Designing a nanobody against a DUF2145 protein

How can a small binder grip a surface that mixes greasy side chains with charged and polar groups? The DUF2145 domain-containing protein of Xylella fastidiosa poses this problem: covering its hydrophobic patches displaces water, but any polar group buried along the way needs a new partner.

Target sequence, possibly a single domain: MDYANYLLIKVRGFVSRYGLRHSHVAFVVREADGQWRVRHLLNHCKSRASELYREGLANFIGETAQTGDLRLGVLAPSLQQRLYPLLTTQNGLMQRLHEPRYSAVAYPFTTGYQNSNQWVLEIIAAALAAADGPMPDNRNKVQAWLRKAHYKPSSLHLSLGQRFGARFTVTNATTTDHPWGERISGNYSVVTVESIFNFLLERGVLIGDQSIAHQPPPSSSNSGASP

Starting nanobody: QVQLQESGGGLVQPGGSLRLSCAASGDISSFFLMGWYRQSPGKQRELVATIFSNGSTLHVYSVKGRFTISRENAKNAWYLQMNSLKPEDTGVYYCHASHKSGGDSWGQGTQVTVSS

Predicted structure:
Amino acid sequence: MDYANYLLIKVRGFVSRYGLRHSHVAFVVREADGQWRVRHLLNHCKSRASELYREGLANFIGETAQTGDLRLGVLAPSLQQRLYPLLTTQNGLMQRLHEPRYSAVAYPFTTGYQNSNQWVLEIIAAALAAADGPMPDNRNKVQAWLRKAHYKPSSLHLSLGQRFGARFTVTNATTTDHPWGERISGNYSVVTVESIFNFLLERGVLIGDQSIAHQPPPSSSNSGASP
Amino acid sequence: QVQLQESGGGLVQPGGSLRLSCAASGDISSFFLMGWYRQSPGKQRELVATIFSNGSTLHVYSVKGRFTISRENAKNAWYLQMNSLKPEDTGVYYCHASHKSGGDSWGQGTQVTVSS
């Protein structure tokens, strides 16, 4: 039985109250029971904690139809083969690479915080690293591999008002895990959907991608429906 | 159990065109996605193109701009138009569908050979 795994990207093109663009990346995997499952990290809305979620594809499609673009990334077969056991094993690497302390702007090279995109990148990085050696089994090793592999994070600029506003600290965004140079400049390295796709493309393991959206009529309506 | 049957394969010269067809024995509105895979000698079977139930399409980078997937719901069929064919496109092409309820259907495959 052939298994087809897709890196399914849910892109939510909106601006948070601090001007931060949020987007979500998730794995889509076809499990042994023949069902499509979505695996992703979500934060709790009333706390700075996150959980790992497993949900059916039908729920995911319903949300996508209402919120705008769905972008799909197709991974090379050899990467899919290494990812499949990681995404289908309970109490394994998915859990070991999860940090519940959430920050939307978590620094890519520390382990004190994690956002949803970073968790996906770290799982992918473990699968990529396993091609050339022992699979890294903790976030420090995965991040060391990402440095060696020349992963390039995105740069997010935050103004002084954004950084020192009282609301920033209550919106699941923390900058104190960043190096002093970034905190002074206001240019923060973060893991984004775009930085993940660029990394996969440069390594030759992203073999296709496509945005899936209805284009509304340009002048007559706001077509965005929320999930 | 829906059956899938490919047709339209053959031998063509580089730069030529072929149109593959997949006919389903049942109602394709029950599929979440329909697509085409190919397998070249000595390689793993790989995705070529997908059309989703909402009509959106995906083509892998190696075929984007040259191949076009389409469907005809009334005929319970989908197609792969292959233009500007290259020798690296040679392989066995399989149609594939994933059911909304779970499970997959595969065709038996049709040979495409691009050779001078």
């Amino acid at each position: 039985m052939d298994y087809a795994n897709y890196l399914l990207i849910k892109v939510r093109g909106f601006v948070s109250r601090y001007g931060l663009r949020h987007s979500h990346v998730a794995f889509v995997v076809r499990e042994a029971d023949g069902q499509w499952r979505v695996r992703h990290l979500l934060n709790h809305c009333k706390s700075r904690a996150s959980e790992l979620y497993r949900e059916g594809l039908a729920n995911f499609i319903g949300e996508t139809a209402q919120t705008g673009d769905l972008r799909l990334g197709v991974l090379a077969p050899s990467l899919q083969q290494r990812l499949y056991p990681l995404l289908t094993t309970q109490n394994g690497l998915m859990q070991r690479l999860h940090e519940p302390r959430y920050s939307a702007v978590a620094y890519p090279f520390t382990t004190g915080y994690q956002n949803s995109n970073q968790w996906v990148l770290e799982i992918i990085a473990a699968a990529l690293a396993a091609a050339d050696g022992p699979m890294p089994d903790n976030r420090n090793k995965v991040q060391a591999w990402l440095r060696k592999a020349h992963y390039k994070p995105s740069s997010l600029h935050l103004s002084l008002g954004q950084r020192f506003g009282a609301r920033f600290t209550v919106t699941n965004a923390t900058t104190t895990d960043h190096p002093w140079g970034e905190r002074i400049s206001g240019n923060y390295s973060v893991v984004t959907v775009e930085s993940i796709f660029n990394f996969l493309l440069e390594r030759g393991v992203l073999i296709g991608d496509q945005s899936i959206a209805h284009q509304p009529p340009p002048s007559s309506s706001n077509s965005g429906a929320s999930p | 159990q829906v059956q899938l049957q490919e047709s339209g394969g053959g031998l063509v010269q580089p730069g030529g065109s072929l149109r593959l067809s997949c006919a389903a024995s049942g109602d394709i509105s029950s599929f979440f996605l329909m697509g085409w895979y190919r397998q070249s000698p000595g390689k793993q079977r790989e995705l070529v193109a997908t059309i989703f139930s909402n009509g959106s399409t995906l083509h892998v980078y190696s075929v984007k701009g040259r191949f076009t997937i389409s469907r005809e719901n009334a005929k319970n069929a989908w197609y792969l138009q292959m233009n500007s064919l290259k020798p690296e496109d040679t392989g066995v092409y399989y149609c594939h569908a994933s059911h909304k309820s779970g499970g997959d259907s595969w065709g038996q495959g049709t040979q495409v050979t691009v050779s001078s």

All structures and binding outcomes here are predictions drawn from modeled interfaces, not measurements. Numbering runs sequentially along each chain, without an antibody scheme. Every swap is in the nanobody, and each variant is compared with the parent sequence, the best design so far.

Variant 1. What does G103Q do in CDR3, where the backbone of Gly103 hydrogen-bonds to the target's Arg30 and Gly34? Result: Computed binding is about level, so the parent sequence stays. Gln103 only grazes Arg30, but the backbone of neighboring Gly102 picks up a bond to it. Other contacts come and go, perhaps canceling out.

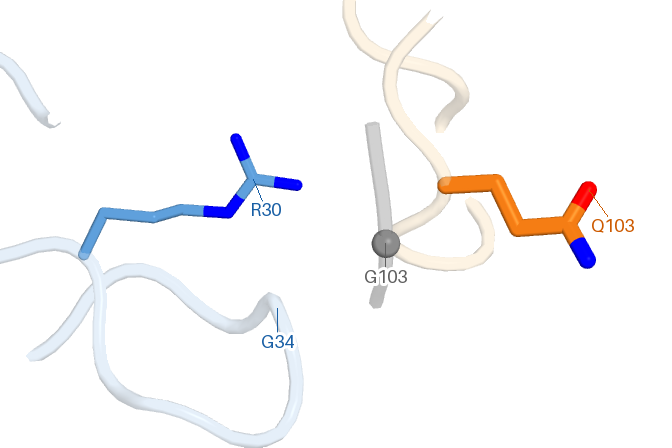
G103Q beside the target's Arg30 and Gly34, with the old side chain gray, the new one orange and target residues blue. Dashes in these pictures mark polar contacts in a single prediction; the description keeps to bonds found in a majority of the models.

Variant 2. His59 in CDR2 just brushes the target's Gly208. How does H59Y fare? Result: It is predicted to impair binding and is dropped. The model finds no reliable placement for the nanobody, which so faint an original contact does not explain.

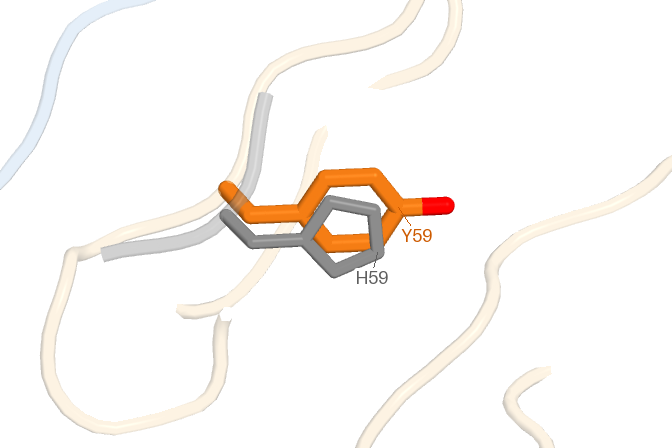
H59Y, with no target residue near enough to draw.

Variant 3. Leu58 in CDR2 rests against the target's Leu72, Val74 and Gln210. What happens with L58M? Result: Computed binding goes down sharply, and the docking becomes uncertain. Both residues are hydrophobic, so branched leucine probably fits this patch better than longer, more flexible methionine. Leu58 stays.

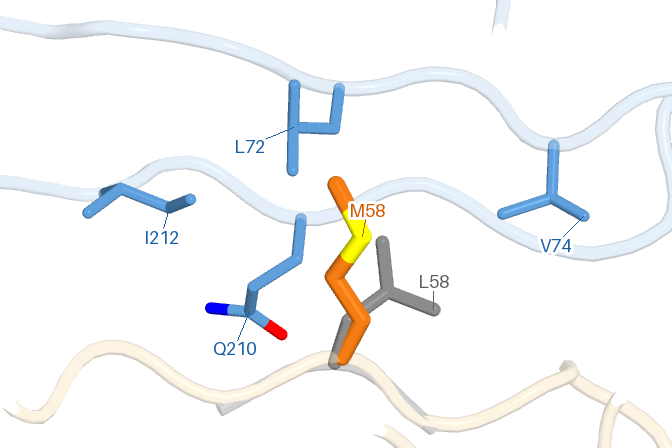
L58M, overlaid on the parent's pose, with target Leu72, Val74, Gln210 and Ile212.

Variant 4. In CDR3, Ser98 hydrogen-bonds to the target's Arg30 and Trp36 and lies against the latter, while Gly102 skims Arg30, Gly34 and Gln35. What follows from S98W with G102N? Result: The pair is predicted to impair binding and is discarded. No dependable complex emerges. Tryptophan may be too bulky here, but the swaps cannot be judged separately.

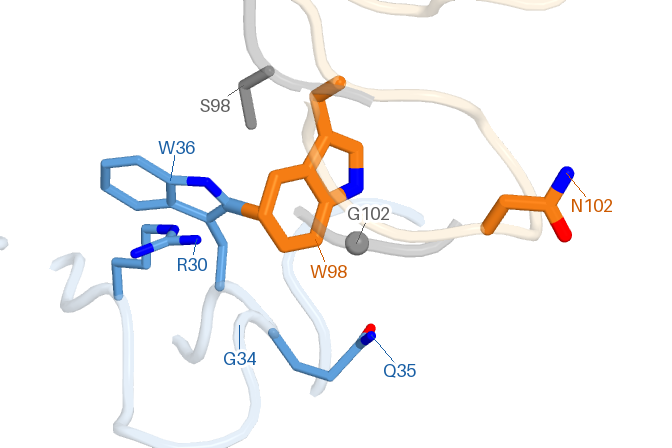
S98W and G102N near target Arg30, Gly34, Gln35 and Trp36.

Variant 5. Near that lightly touching Gly102, the nanobody's Asp104 forms a salt bridge with the target's Arg30. What about G102E with D104P? Result: Computed binding falls steeply, with no trustworthy placement, and neither swap is kept. Proline cannot make the salt bridge and restricts the backbone, although the new glutamate could also be responsible.

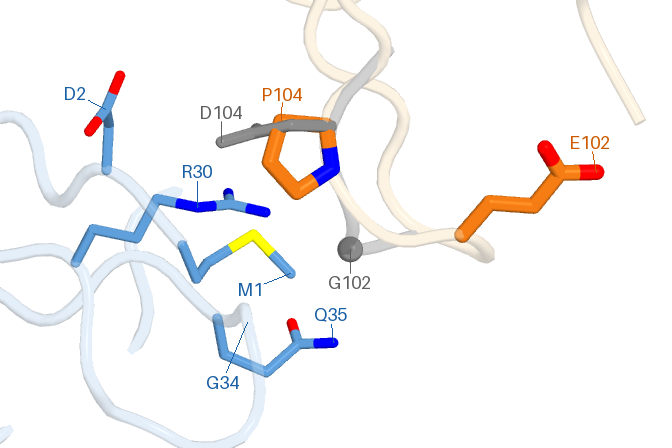
G102E and D104P, overlaid on the parent's pose, near target Arg30, Gly34 and Gln35.

Variant 6. What does S98V do, removing the hydroxyl of a serine that bonds to the target's Arg30 and Trp36? Result: It is predicted to improve binding greatly and joins the parent sequence. The nanobody shifts, giving up several hydrogen bonds. Val98 and His96 now lie against the target's Trp36, while Asp104 and the Gly102 backbone hydrogen-bond to it. A compact hydrophobic group seems to suit that ring and let the loop settle around it.

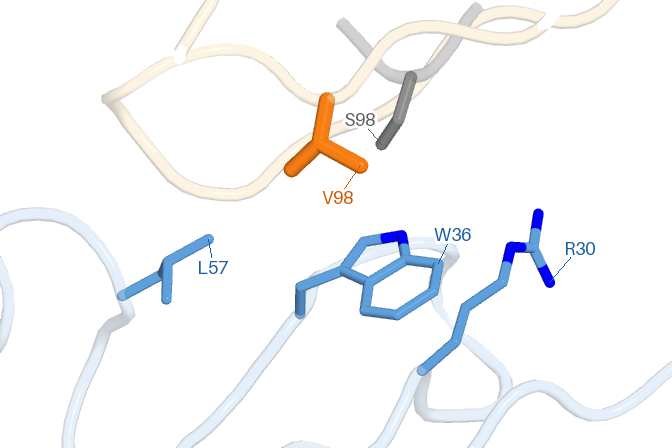
S98V with target Arg30, Trp36 and Leu57.

Variant 7. Asn54 in CDR2 hydrogen-bonds to the backbone of the target's Ala213. How does N54D change things? Result: Computed binding goes down, so Asn54 stays. Aspartate keeps the bond, but framework Gln44 loses its own to the target's Gln81. The charge may be costly to shield from water; the local contacts offer no explanation.

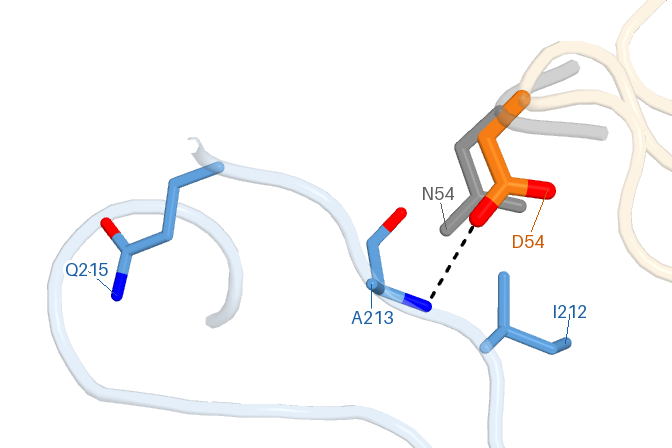
N54D with target Ile212, Ala213 and Gln215.

Variant 8. The nanobody's Gly103 now only skirts the target's Gly34 and Gln35. What comes of G103N? Result: Predicted binding is essentially unchanged, and glycine stays. Asn103 makes the same faint contacts. As with glutamine earlier, the side chain seems tolerated but has little to grip.

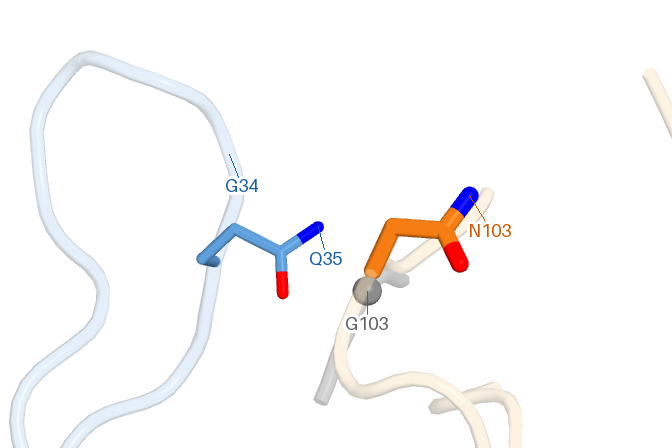
G103N with target Gly34 and Gln35.

Variant 9. Ser56 in CDR2 sits at the fringe of the target's Ile212 and Ala213. What does S56T do with its extra methyl group? Result: The swap is predicted to impair binding and is set aside. Thr56 reaches the target's Gln210, but framework Gln44 and Tyr61 lose hydrogen bonds to target Gln81 and Asp209, respectively. The added bulk may nudge the nanobody out of position.

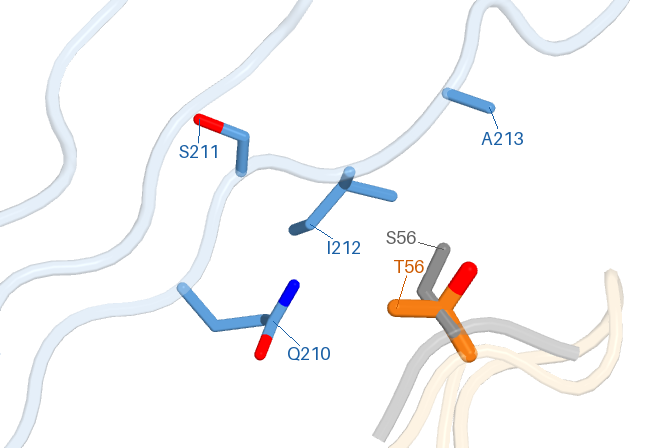
S56T with target Gln210, Ser211, Ile212 and Ala213.

Variant 10. In CDR2, Asn54 bonds to the target's Ala213 backbone and Thr57 grazes its Gln210. How do N54Y and T57N fare together? Result: Computed binding goes down, and both are dropped. Tyr54 trades the hydrogen bond for contact with target Ile61 and Ile212, while Asn57 remains peripheral. That trade may be unfavorable, though neither swap is tested alone.

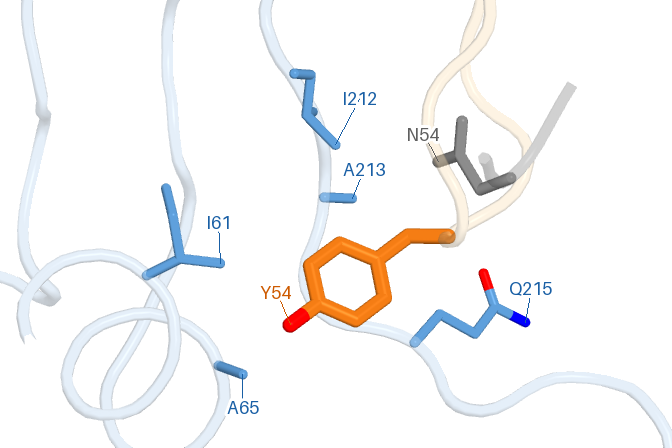
N54Y with target Ile61, Ile212, Ala213 and Gln215.

Variant 11. The nanobody's Ser56 makes only glancing contact with the target's Ile212 and Ala213. What happens with hydrophobic S56L? Result: Predicted binding suffers badly, and serine stays. The model cannot settle on a complex. Together with threonine, this suggests that light contact need not mean spare room.

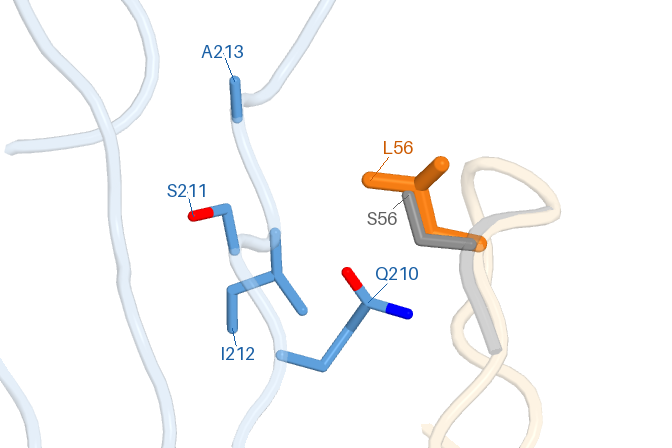
S56L with target Gln210, Ser211, Ile212 and Ala213.

Variant 12. What does S56Y do beside the same target residues, keeping a hydroxyl but mounting it on a ring? Result: Computed binding drops far below that of the parent sequence, which stands. The docking is again unreliable. Every larger residue tried here loses ground, polar or not, so size is the likely constraint.

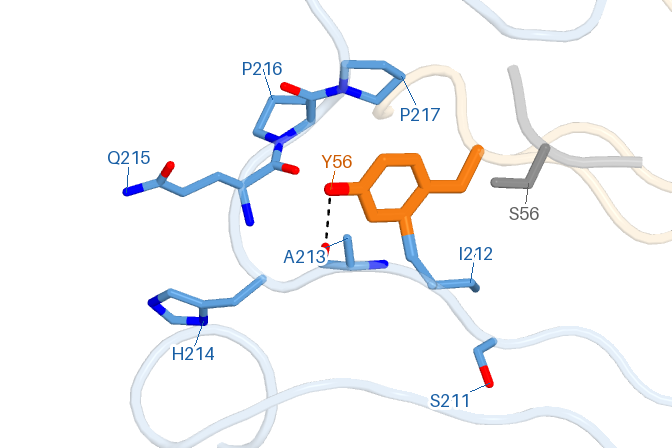
S56Y alongside the target stretch from Ser211 to Pro217.

Variant 13. Lys100 in CDR3 scarcely reaches the target's Ala58. What is the effect of K100Y? Result: It is predicted to improve binding and is carried forward. Tyr100 lies against target Ile61 and Pro217 and forms a backbone-to-backbone bond with Ala58, although the nanobody's Tyr61 loses its bond to target Asp209. A ring probably suits these nonpolar neighbors better than a flexible, charged chain.

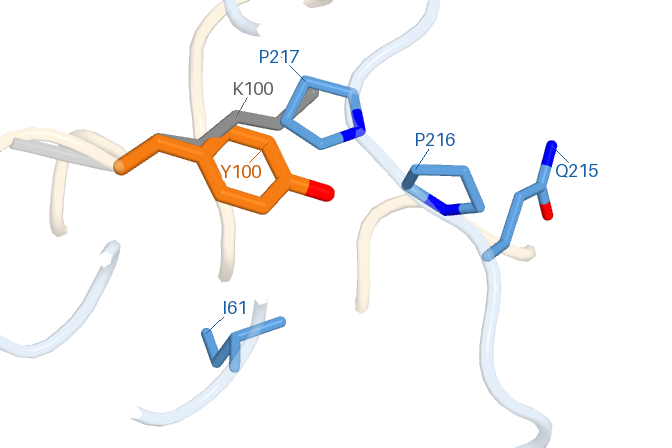
K100Y with target Ile61, Gln215, Pro216 and Pro217.

Variant 14. Phe32 in CDR1 leans on the target's Leu57, Ile61 and Leu70, and Gly102 in CDR3 bonds backbone to backbone with its Trp36. What do F32I and G102N do together? Result: Computed binding goes up, and both enter the parent sequence. Ile32 meets target Ala58, to which Tyr100 no longer bonds. Asn102 keeps the Trp36 link, touches target Gly56, and hydrogen-bonds to target Asn59 and the backbones of Leu57 and Ala58. This network plausibly helps, but neither swap can claim sole credit, and G102N also appears in the weaker variant 4.

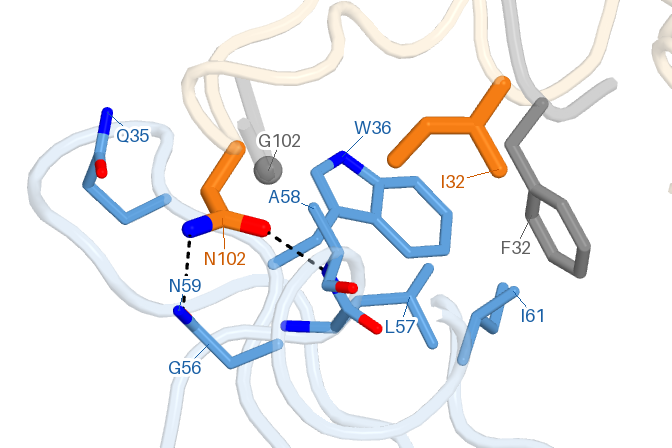
F32I and G102N with target Trp36, Gly56, Leu57, Ala58, Asn59 and Ile61.

Variant 15. Phe52 in CDR2 covers the target's Leu72 and Ile212, while Asn102 holds the network just described. How does F52N with N102H fare? Result: The pair is predicted to impair binding severely and is rejected. No credible placement is found. Losing the hydrophobic cover, disturbing the hydrogen bonds, or both could account for it.

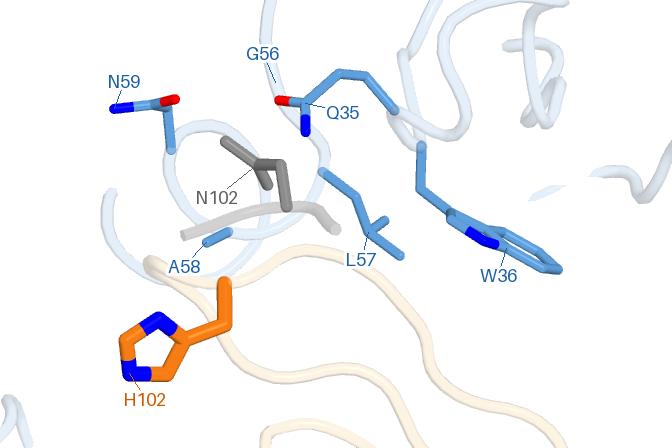
N102H, overlaid on the parent's pose, near target Trp36 and Gly56 through Asn59.

The best design is variant 14, carrying F32I, S98V, K100Y and G102N. It is confidently modeled, with far better predicted binding than the start.

Final nanobody: QVQLQESGGGLVQPGGSLRLSCAASGDISSFILMGWYRQSPGKQRELVATIFSNGSTLHVYSVKGRFTISRENAKNAWYLQMNSLKPEDTGVYYCHAVHYSNGDSWGQGTQVTVSS

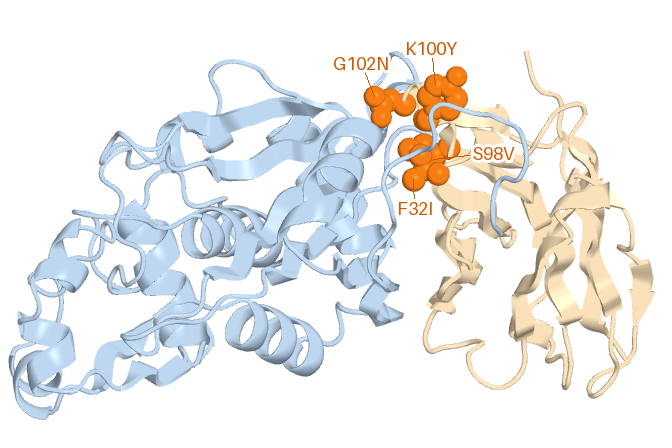
The final complex, with the target pale blue, the nanobody pale orange and changed side chains as orange spheres.

What does this target want? The predictions favor hydrophobic cover over its Leu72, Val74 and Ile212, supplied by the nanobody's Phe52 and branched Leu58. Framework Tyr37, Leu47, Val60 and Tyr61 extend the interface toward target Tyr6 and Ile207, though no swap tests them.

Around the target's Trp36, the predictions favor compact, nonpolar Val98, with acidic Asp104 pairing with target Arg30. They also favor Asn102, which bonds to the helix around target Ala58, in combination with Ile32. Tyrosine is preferred to lysine at nanobody position 100, although it is not among the final model's main contacts, and position 103 appears forgiving.

In CDR2, the predictions favor small Ser56, neutral Asn54 and the original His59. They argue against bulk at position 56, a negative charge at 54 and methionine at 58, and more tentatively against the paired swaps that enlarge position 98 or remove Phe52 or Asp104.